Mutating an 88-residue minibinder against a Pseudanabaena 2OG-Fe(II) oxygenase

The starting design had two helices and three strands. Its third strand paired with a strand of the target, a Pseudanabaena 2OG-Fe(II) oxygenase, while its second helix lay against the neighbouring surface. All structures and changes in binding described here came from computation, not measurement.

Target sequence: MNNTIDVLQSISILPYKSPRKETVRCYARRFNCFPVDELTQLAQKILDSPYLGTSQLSDGFASTQGFSVIFRKEGIPTVIEHFPELSTYLNTALKSLCNAFYLNILILTEGSCVTEHIDCSICEYFQELVSPRLVSVLYVQVPEDMQGGQLVLSLDSEEIAIIKPQENMLLHFLGSLTHRVQSVQASQPRISIVCEQYHLEEEWLVQVPLFAIKSGAL

Starting binder: MEFEVRLTESPEFGLVYLTVRMRGKNLAPFAEKVKKALEEELADAIDNGASDEKIEEIIENLEFIEDLIEDARENPDKKYELTLIYRK

Computed backbone of the complex, before any changes:
Amino acid sequence: MNNTIDVLQSISILPYKSPRKETVRCYARRFNCFPVDELTQLAQKILDSPYLGTSQLSDGFASTQGFSVIFRKEGIPTVIEHFPELSTYLNTALKSLCNAFYLNILILTEGSCVTEHIDCSICEYFQELVSPRLVSVLYVQVPEDMQGGQLVLSLDSEEIAIIKPQENMLLHFLGSLTHRVQSVQASQPRISIVCEQYHLEEEWLVQVPLFAIKSGAL
Amino acid sequence: MEFEVRLTESPEFGLVYLTVRMRGKNLAPFAEKVKKALEEELADAIDNGASDEKIEEIIENLEFIEDLIEDARENPDKKYELTLIYRK
Repeated sequence: MNNTIDVLQSISILPYKSPRKETVRCYARRFNCFPVDELTQLAQKILDSPYLGTSQLSDGFASTQGFSVIFRKEGIPTVIEHFPELSTYLNTALKSLCNAFYLNILILTEGSCVTEHIDCSICEYFQELVSPRLVSVLYVQVPEDMQGGQLVLSLDSEEIAIIKPQENMLLHFLGSLTHRVQSVQASQPRISIVCEQYHLEEEWLVQVPLFAIKSGAL
Repeated sequence: MEFEVRLTESPEFGLVYLTVRMRGKNLAPFAEKVKKALEEELADAIDNGASDEKIEEIIENLEFIEDLIEDARENPDKKYELTLIYRK
């Protein structure tokens, strides 16, 4: 029986309910998303990848390492064929209503950060500014000694959330949110998969590769 | 614990947070209620002649909640946290 809704109704009368019906934004997290050994294998495959290099994303990613996989929904089988280690992630994180994806492997090391931005990576293909419908972040490896590395979400220059990375956590947030990653202090890499998920009109969708790999720079 | 509900305020951000932690089987019907509240918010905004920007903001929130409902139904035993953010 669904008692959660009844309980929430009974306790949610207090101050935010009073004159306010205005929701600013929301985000959601899912914990312990992968079996631990699958997550460990995924981390190892990422660290051993021949595609790693300096991130080829916007200048705000200049201190990060990684690579990108760009694909349309129909390209998912091809992504799985090339990256079987991503199969569980793709089945877990991708939304059925989205039709184009810009998946980023993102590695931060000592001193790395990501400066404030709105994701728009797929727009390189068609010269139109389009925000993702949502952004999905899996924290593949979070060193126990790590300091910093929080994801800061902003709307209209106002910081609305500070989210601490947790290993094996899947985070979803609206793609229209501005965000940054605070500087990392850690002895081992912080590894995440950051997928920009889009719903593109056909005019733009046909300009996105069915499948492409964009290696990091040497 | 089957679920957890927290209401917190952030003086630094000028915001109010409603956070729920529950498994997907419970989150889906809760998120359906959030969706209904957002649909009412949208209807009120349209009826009161709100700006296109305001209407689009509500639609974005609705779309996020709709995606979450689908996700939670497909993962009934997974533990979720949903945070709803309101302006003071």

Binder Glu81, Thr83 and Ile85 made backbone hydrogen bonds along target Val24 to Arg29, and binder Phe64 sat on a patch including target Cys26, Ala28 and Leu174. Each round mutated the best binder so far, called the reference.

Round 1 combined p.Pro29Ile and p.Tyr80Phe. Pro29, in the first helix, had no steady target contact, while Tyr80, in the third strand, packed against and hydrogen-bonded to target Arg30. This binder was predicted to outperform the start and became the reference. Ile29 reached target Leu8, and Phe80 stayed against Arg30 without the hydrogen bond. Added hydrophobic contact may have helped, but neither mutation was tried alone.

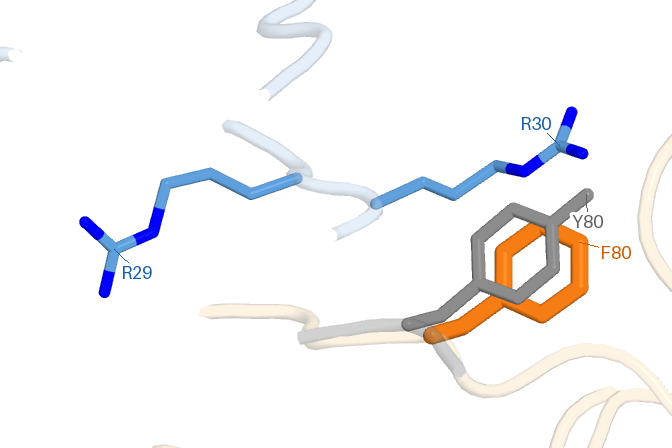
The p.Tyr80Phe site with target Arg29 and Arg30, showing the old side chain in gray, the new in orange and target residues in blue. Only one of the repeated predictions is pictured each time, with dashes for its possible hydrogen bonds; a bond that most other predictions lack is treated as absent in the text.

Round 2 tried p.Phe13Lys, replacing a loop residue that rested on target Glu159, Ile160 and Ile162. All told, the variant was predicted to bind more strongly, and it became the reference. Lys13 touched Glu159 and hydrogen-bonded to its backbone. A positive charge plausibly suited this acidic stretch, although it formed no salt bridge.

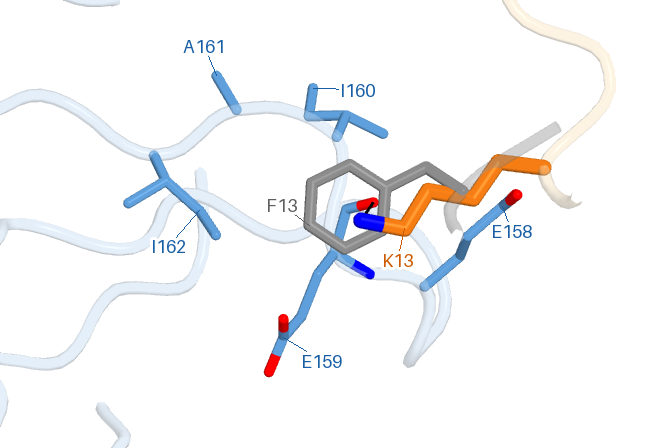
The p.Phe13Lys site with target Glu158 to Ile162.

Round 3 paired p.Leu18Gln with p.Glu60Trp. Leu18, in the second strand, had no steady contact; Glu60, in the second helix, formed a salt bridge with target Arg25 and a hydrogen bond with target Ser176. Swapped into the reference, the pair severely impaired predicted binding. Gln18 bonded to the backbone of target Ser12, while Trp60 lay against target Ser131 and Ser176. Losing Glu60's polar interactions was a likely cause, though Gln18 could have contributed.

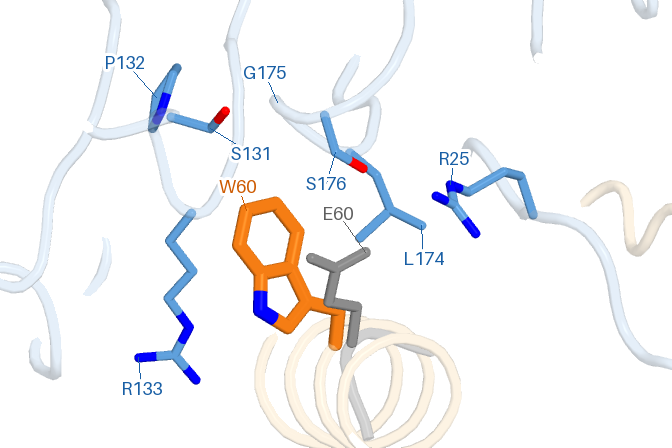
The p.Glu60Trp site with target Arg25, Arg133 and Ser176.

Round 4 introduced p.Asn26Asp in the first helix, where Asn26 touched target Leu8. Following this mutation, predicted binding was essentially unaltered. Asp26 touched target Thr4 instead, apparently trading one modest contact for another.

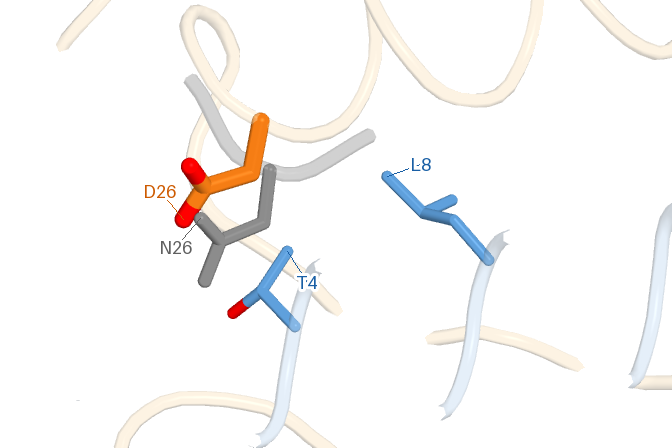
The p.Asn26Asp site with target Thr4 and Leu8.

Round 5 made p.Leu15Gln in the second strand, where Leu15 packed against target Ile160. This variant's predicted binding was far weaker than the reference's. Gln15 only grazed target Glu158 to Ile160. A polar amide was probably a poor substitute for leucine against an isoleucine.

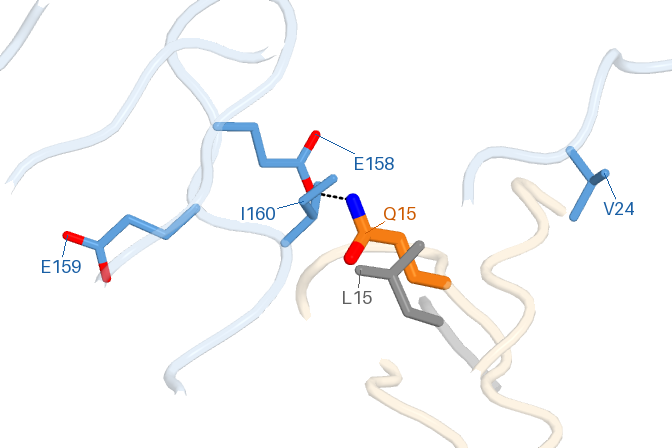
The p.Leu15Gln site with target Val24 and Glu158 to Ile160.

Round 6 brought p.Lys54Arg and p.Asp71Glu into the second helix. Lys54 brushed target Glu22 and Thr23, and Asp71 formed salt bridges with target Arg30 and Lys95. This binder roughly matched the reference in predicted binding. Arg54 gained a salt bridge to Glu22, and Glu71 kept both bridges while bonding to target His172. Losses elsewhere, including binder Arg87's bridge to target Glu158, may have offset these gains.

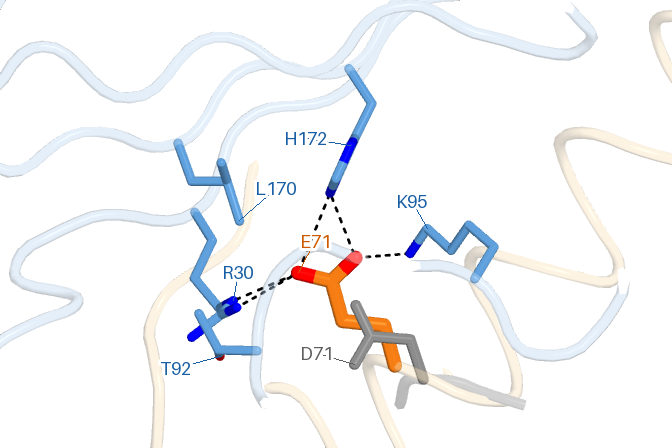
The p.Asp71Glu site with target Arg30, Lys95 and His172.

Round 7 tried p.Tyr86Leu in the third strand, where Tyr86 lay against target Pro15 and Thr23. Overall, the variant was expected to bind about as well as the reference. Leu86 kept only the Thr23 contact, suggesting that the ring was dispensable.

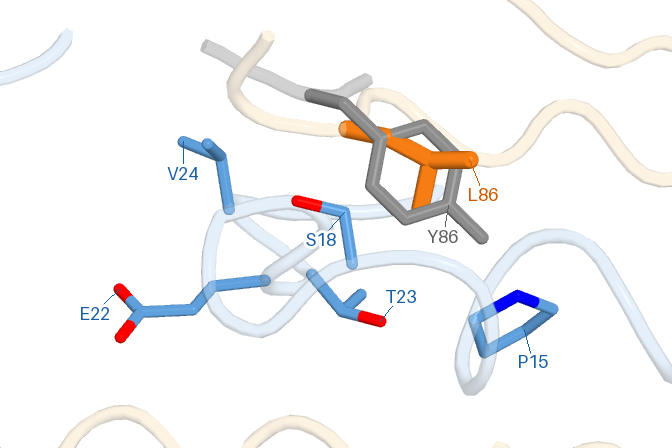
The p.Tyr86Leu site with target Pro15 and Thr23.

Round 8 made p.Phe30Tyr, at a first-helix position resting on target Ile11. Placed in the reference, it did not appreciably alter predicted binding. Tyr30 rested on Ile11 too, so the added hydroxyl seemed to be tolerated without helping.

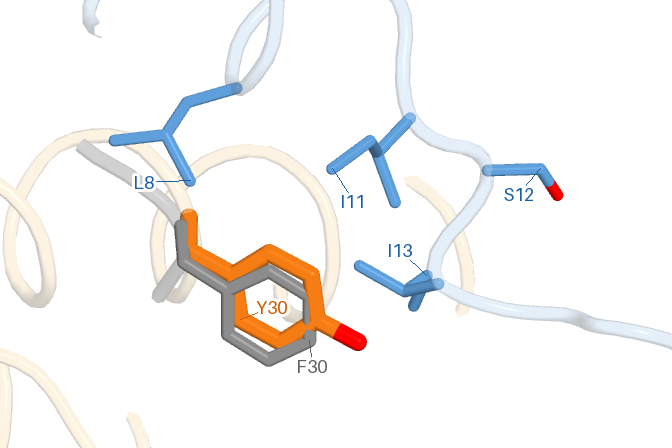
The p.Phe30Tyr site with target Leu8 and Ile11.

Round 9 introduced p.Glu63Gln in the second helix, where Glu63 formed a salt bridge with target Arg133. After the mutation, computed binding was about the same. Gln63 still touched Arg133 but lacked the charge. Binder Asp67 also paired with that arginine, perhaps making this bridge redundant.

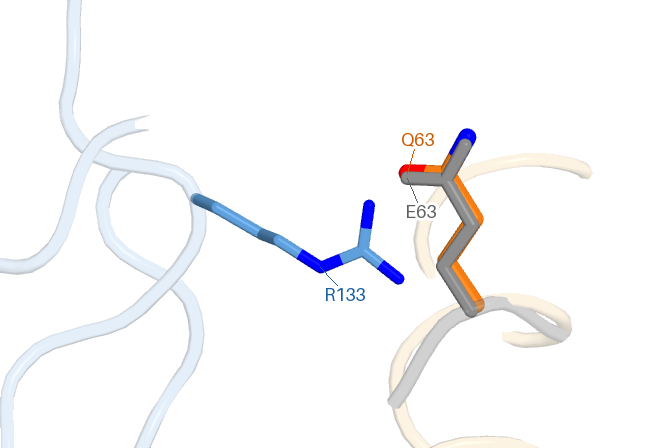
The p.Glu63Gln site with target Arg133.

Round 10 tested p.Tyr86Gly, removing the side chain that lay on target Pro15 and Thr23. Predicted binding was weaker than the reference's. Gly86 scarcely reached target Tyr16 and Val24, and binder Ile85 lost its packing on Val24. Glycine's flexibility may have loosened the pairing strand.

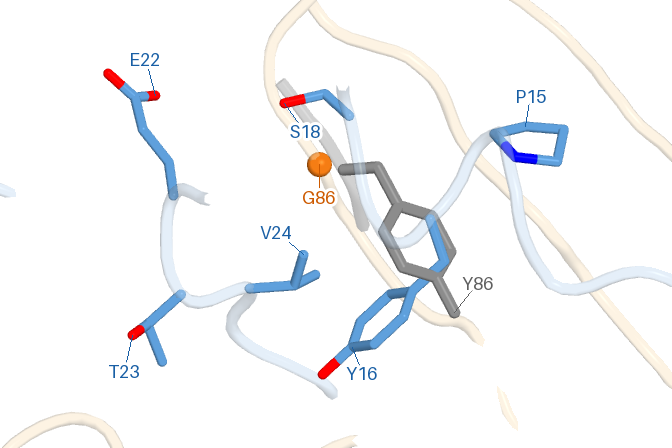
The p.Tyr86Gly site with target Pro15, Tyr16, Thr23 and Val24.

Round 11 tried p.Leu18Arg, at the second-strand position without a steady contact. This binder was predicted to match the reference, more or less. Arg18 only skimmed target Ile11 and Leu14. That tolerance pointed toward Trp60 as the problem in round 3, without proving it.

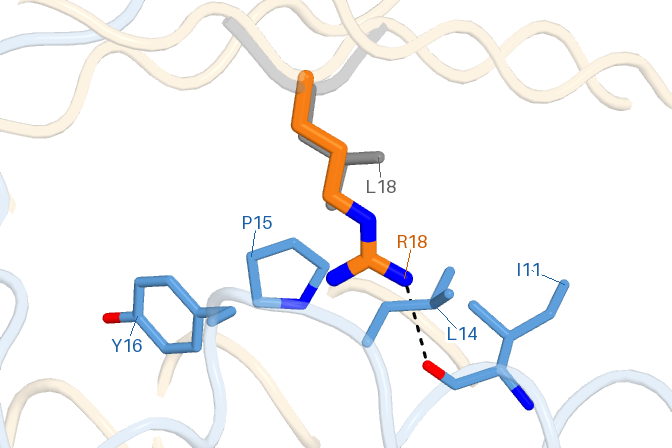
The p.Leu18Arg site with target Ile11 and Leu14.

Round 12 combined p.Glu40Lys and p.Asp44His in the first helix. Glu40 had no lasting contact, and Asp44 grazed target Lys21. On balance, the variant was predicted to bind much as before. Lys40 found no partner and His44 merely brushed target Arg20, so both positions were probably too peripheral to matter.

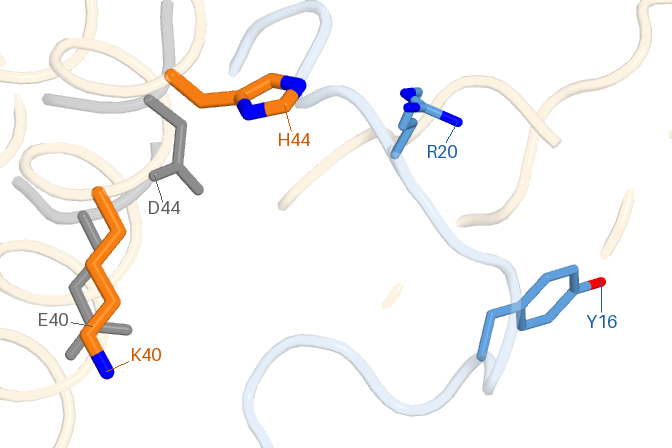
The p.Asp44His and p.Glu40Lys sites with target Tyr16 and Arg20.

Round 13 made p.Ala50Glu in the loop between the helices, where Ala50 had no steady contact. Put into the reference, it impaired predicted binding. Glu50 made no steady contact either, leaving no direct explanation. Binder Glu60 lost its bridge to target Arg25, possibly reflecting a shift of the second helix.

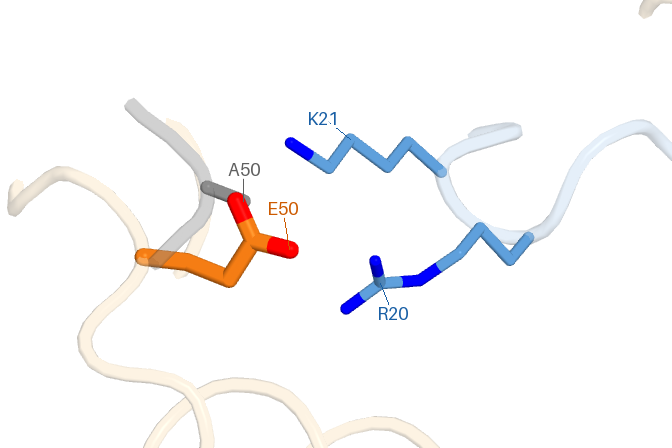
The p.Ala50Glu site with target Arg20 and Lys21.

Round 14 paired p.Asn48Gly with p.Tyr86Ala. Asn48, in the first helix, lacked a steady contact, while Tyr86 touched target Pro15 and Thr23. Following these mutations, predicted binding was largely unchanged. Gly48 gained no contact and Ala86 hardly touched target Glu22 to Val24. Unless Gly48 compensated, this suggested that glycine's cost at position 86 came from flexibility more than lost bulk.

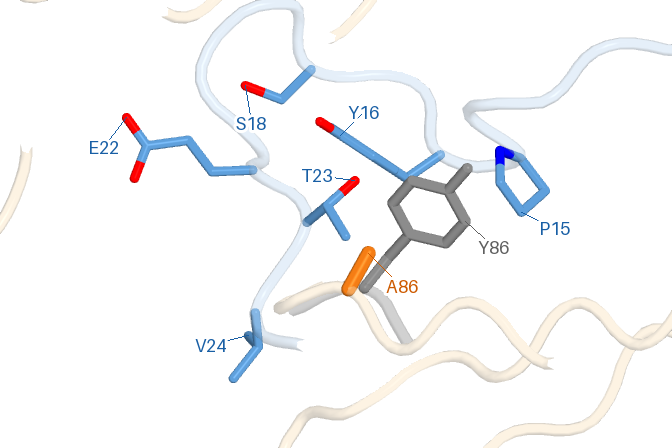
The p.Tyr86Ala site with target Pro15 and Glu22 to Val24.

Round 15 introduced p.Lys88Pro at the C-terminus, which had no steady target contact. Here, predicted binding was weaker than the reference's. Pro88 just grazed target Ser18, and binder Ile85 no longer packed on target Val24. Proline may have distorted the end of the pairing strand, though the contacts did not settle this.

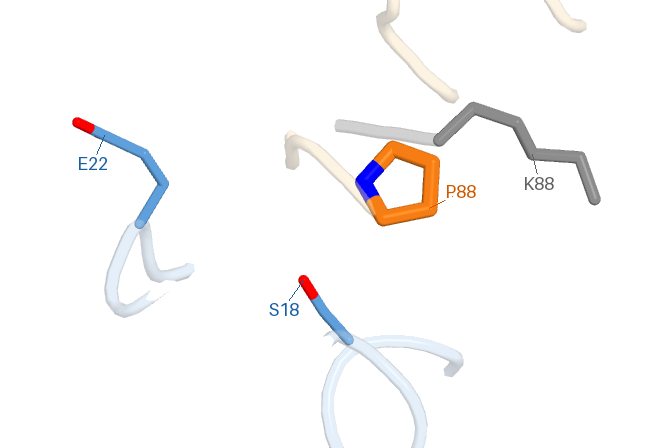
The p.Lys88Pro site with target Ser18 and Glu22.

Round 16 combined p.Asn61Tyr with the reversion p.Phe80Tyr. Asn61, in the second helix, hydrogen-bonded to target Arg25 and the backbone of target Val24; Phe80 lay on target Arg30. This binder was predicted to underperform the reference by a wide margin. Tyr61 pressed against target Val24 to Cys26, bonding to Arg25's backbone, while Tyr80 did not regain its hydrogen bond. The ring at 61 may have crowded the strand pairing, but the reversion could share the blame.

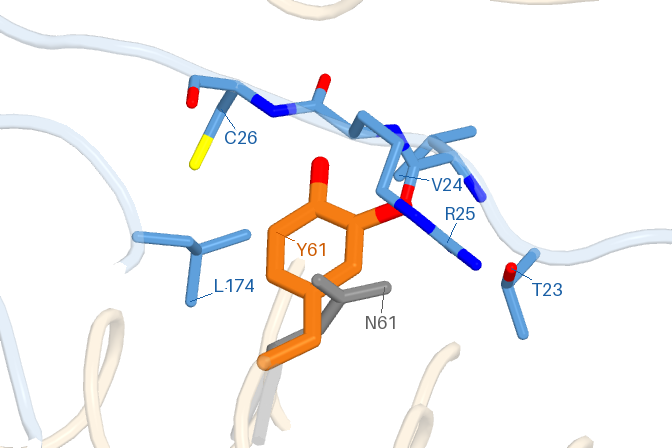
The p.Asn61Tyr site with target Thr23 to Cys26 and Leu174.

Round 17 paired p.Lys54Tyr with p.Tyr86Gln. Lys54 lightly touched target Glu22 and Thr23, and Tyr86 rested on target Pro15 and Thr23. Taken together, the variant was predicted to bind more weakly. Tyr54 spread over target Lys21 to Thr23, and Gln86 touched target Leu14, Tyr16 and Val24, bonding to Tyr16's backbone. These extra contacts did not explain the decline; losing the positive charge near Glu22 was one possibility.

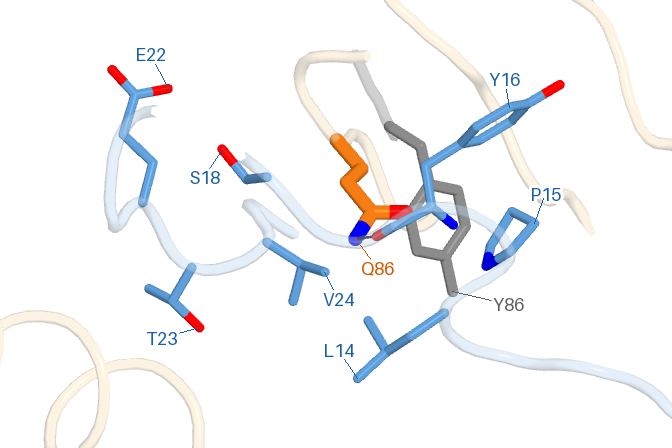
The p.Tyr86Gln site with target Leu14, Tyr16, Thr23 and Val24.

The best design overall came from round 2, carrying p.Phe13Lys, p.Pro29Ile and p.Tyr80Phe. It was predicted to bind far better than the start, with a confidently modelled interface.

Final binder: MEFEVRLTESPEKGLVYLTVRMRGKNLAIFAEKVKKALEEELADAIDNGASDEKIEEIIENLEFIEDLIEDARENPDKKFELTLIYRK

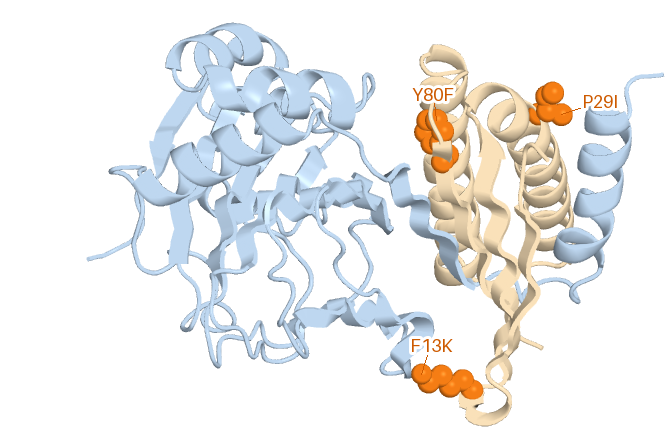
The final complex, with the target in pale blue, the binder in pale orange and side chains differing from the start as orange spheres.

For this target, the predictions favored a binder strand paired along target Glu22 to Arg29, with binder Phe64 covering the adjacent hydrophobic patch, although Phe64 and the backbone-pairing residues were never mutated. The clearest preferences were a hydrophobic binder residue 15 against target Ile160 and lysine over phenylalanine at 13, beside target Glu159. Paired mutations gave less certain support to binder Ile29 on target Leu8, Phe80 on target Arg30, and Glu60 and Asn61 around target Arg25. An acidic binder residue 71 suited target Arg30 and Lys95, whereas the charge at 63 appeared optional.

The predictions argued against glutamine at binder position 15, glutamate at 50, glycine at 86 and proline at 88, and probably against bulky aromatics at 60 and 61.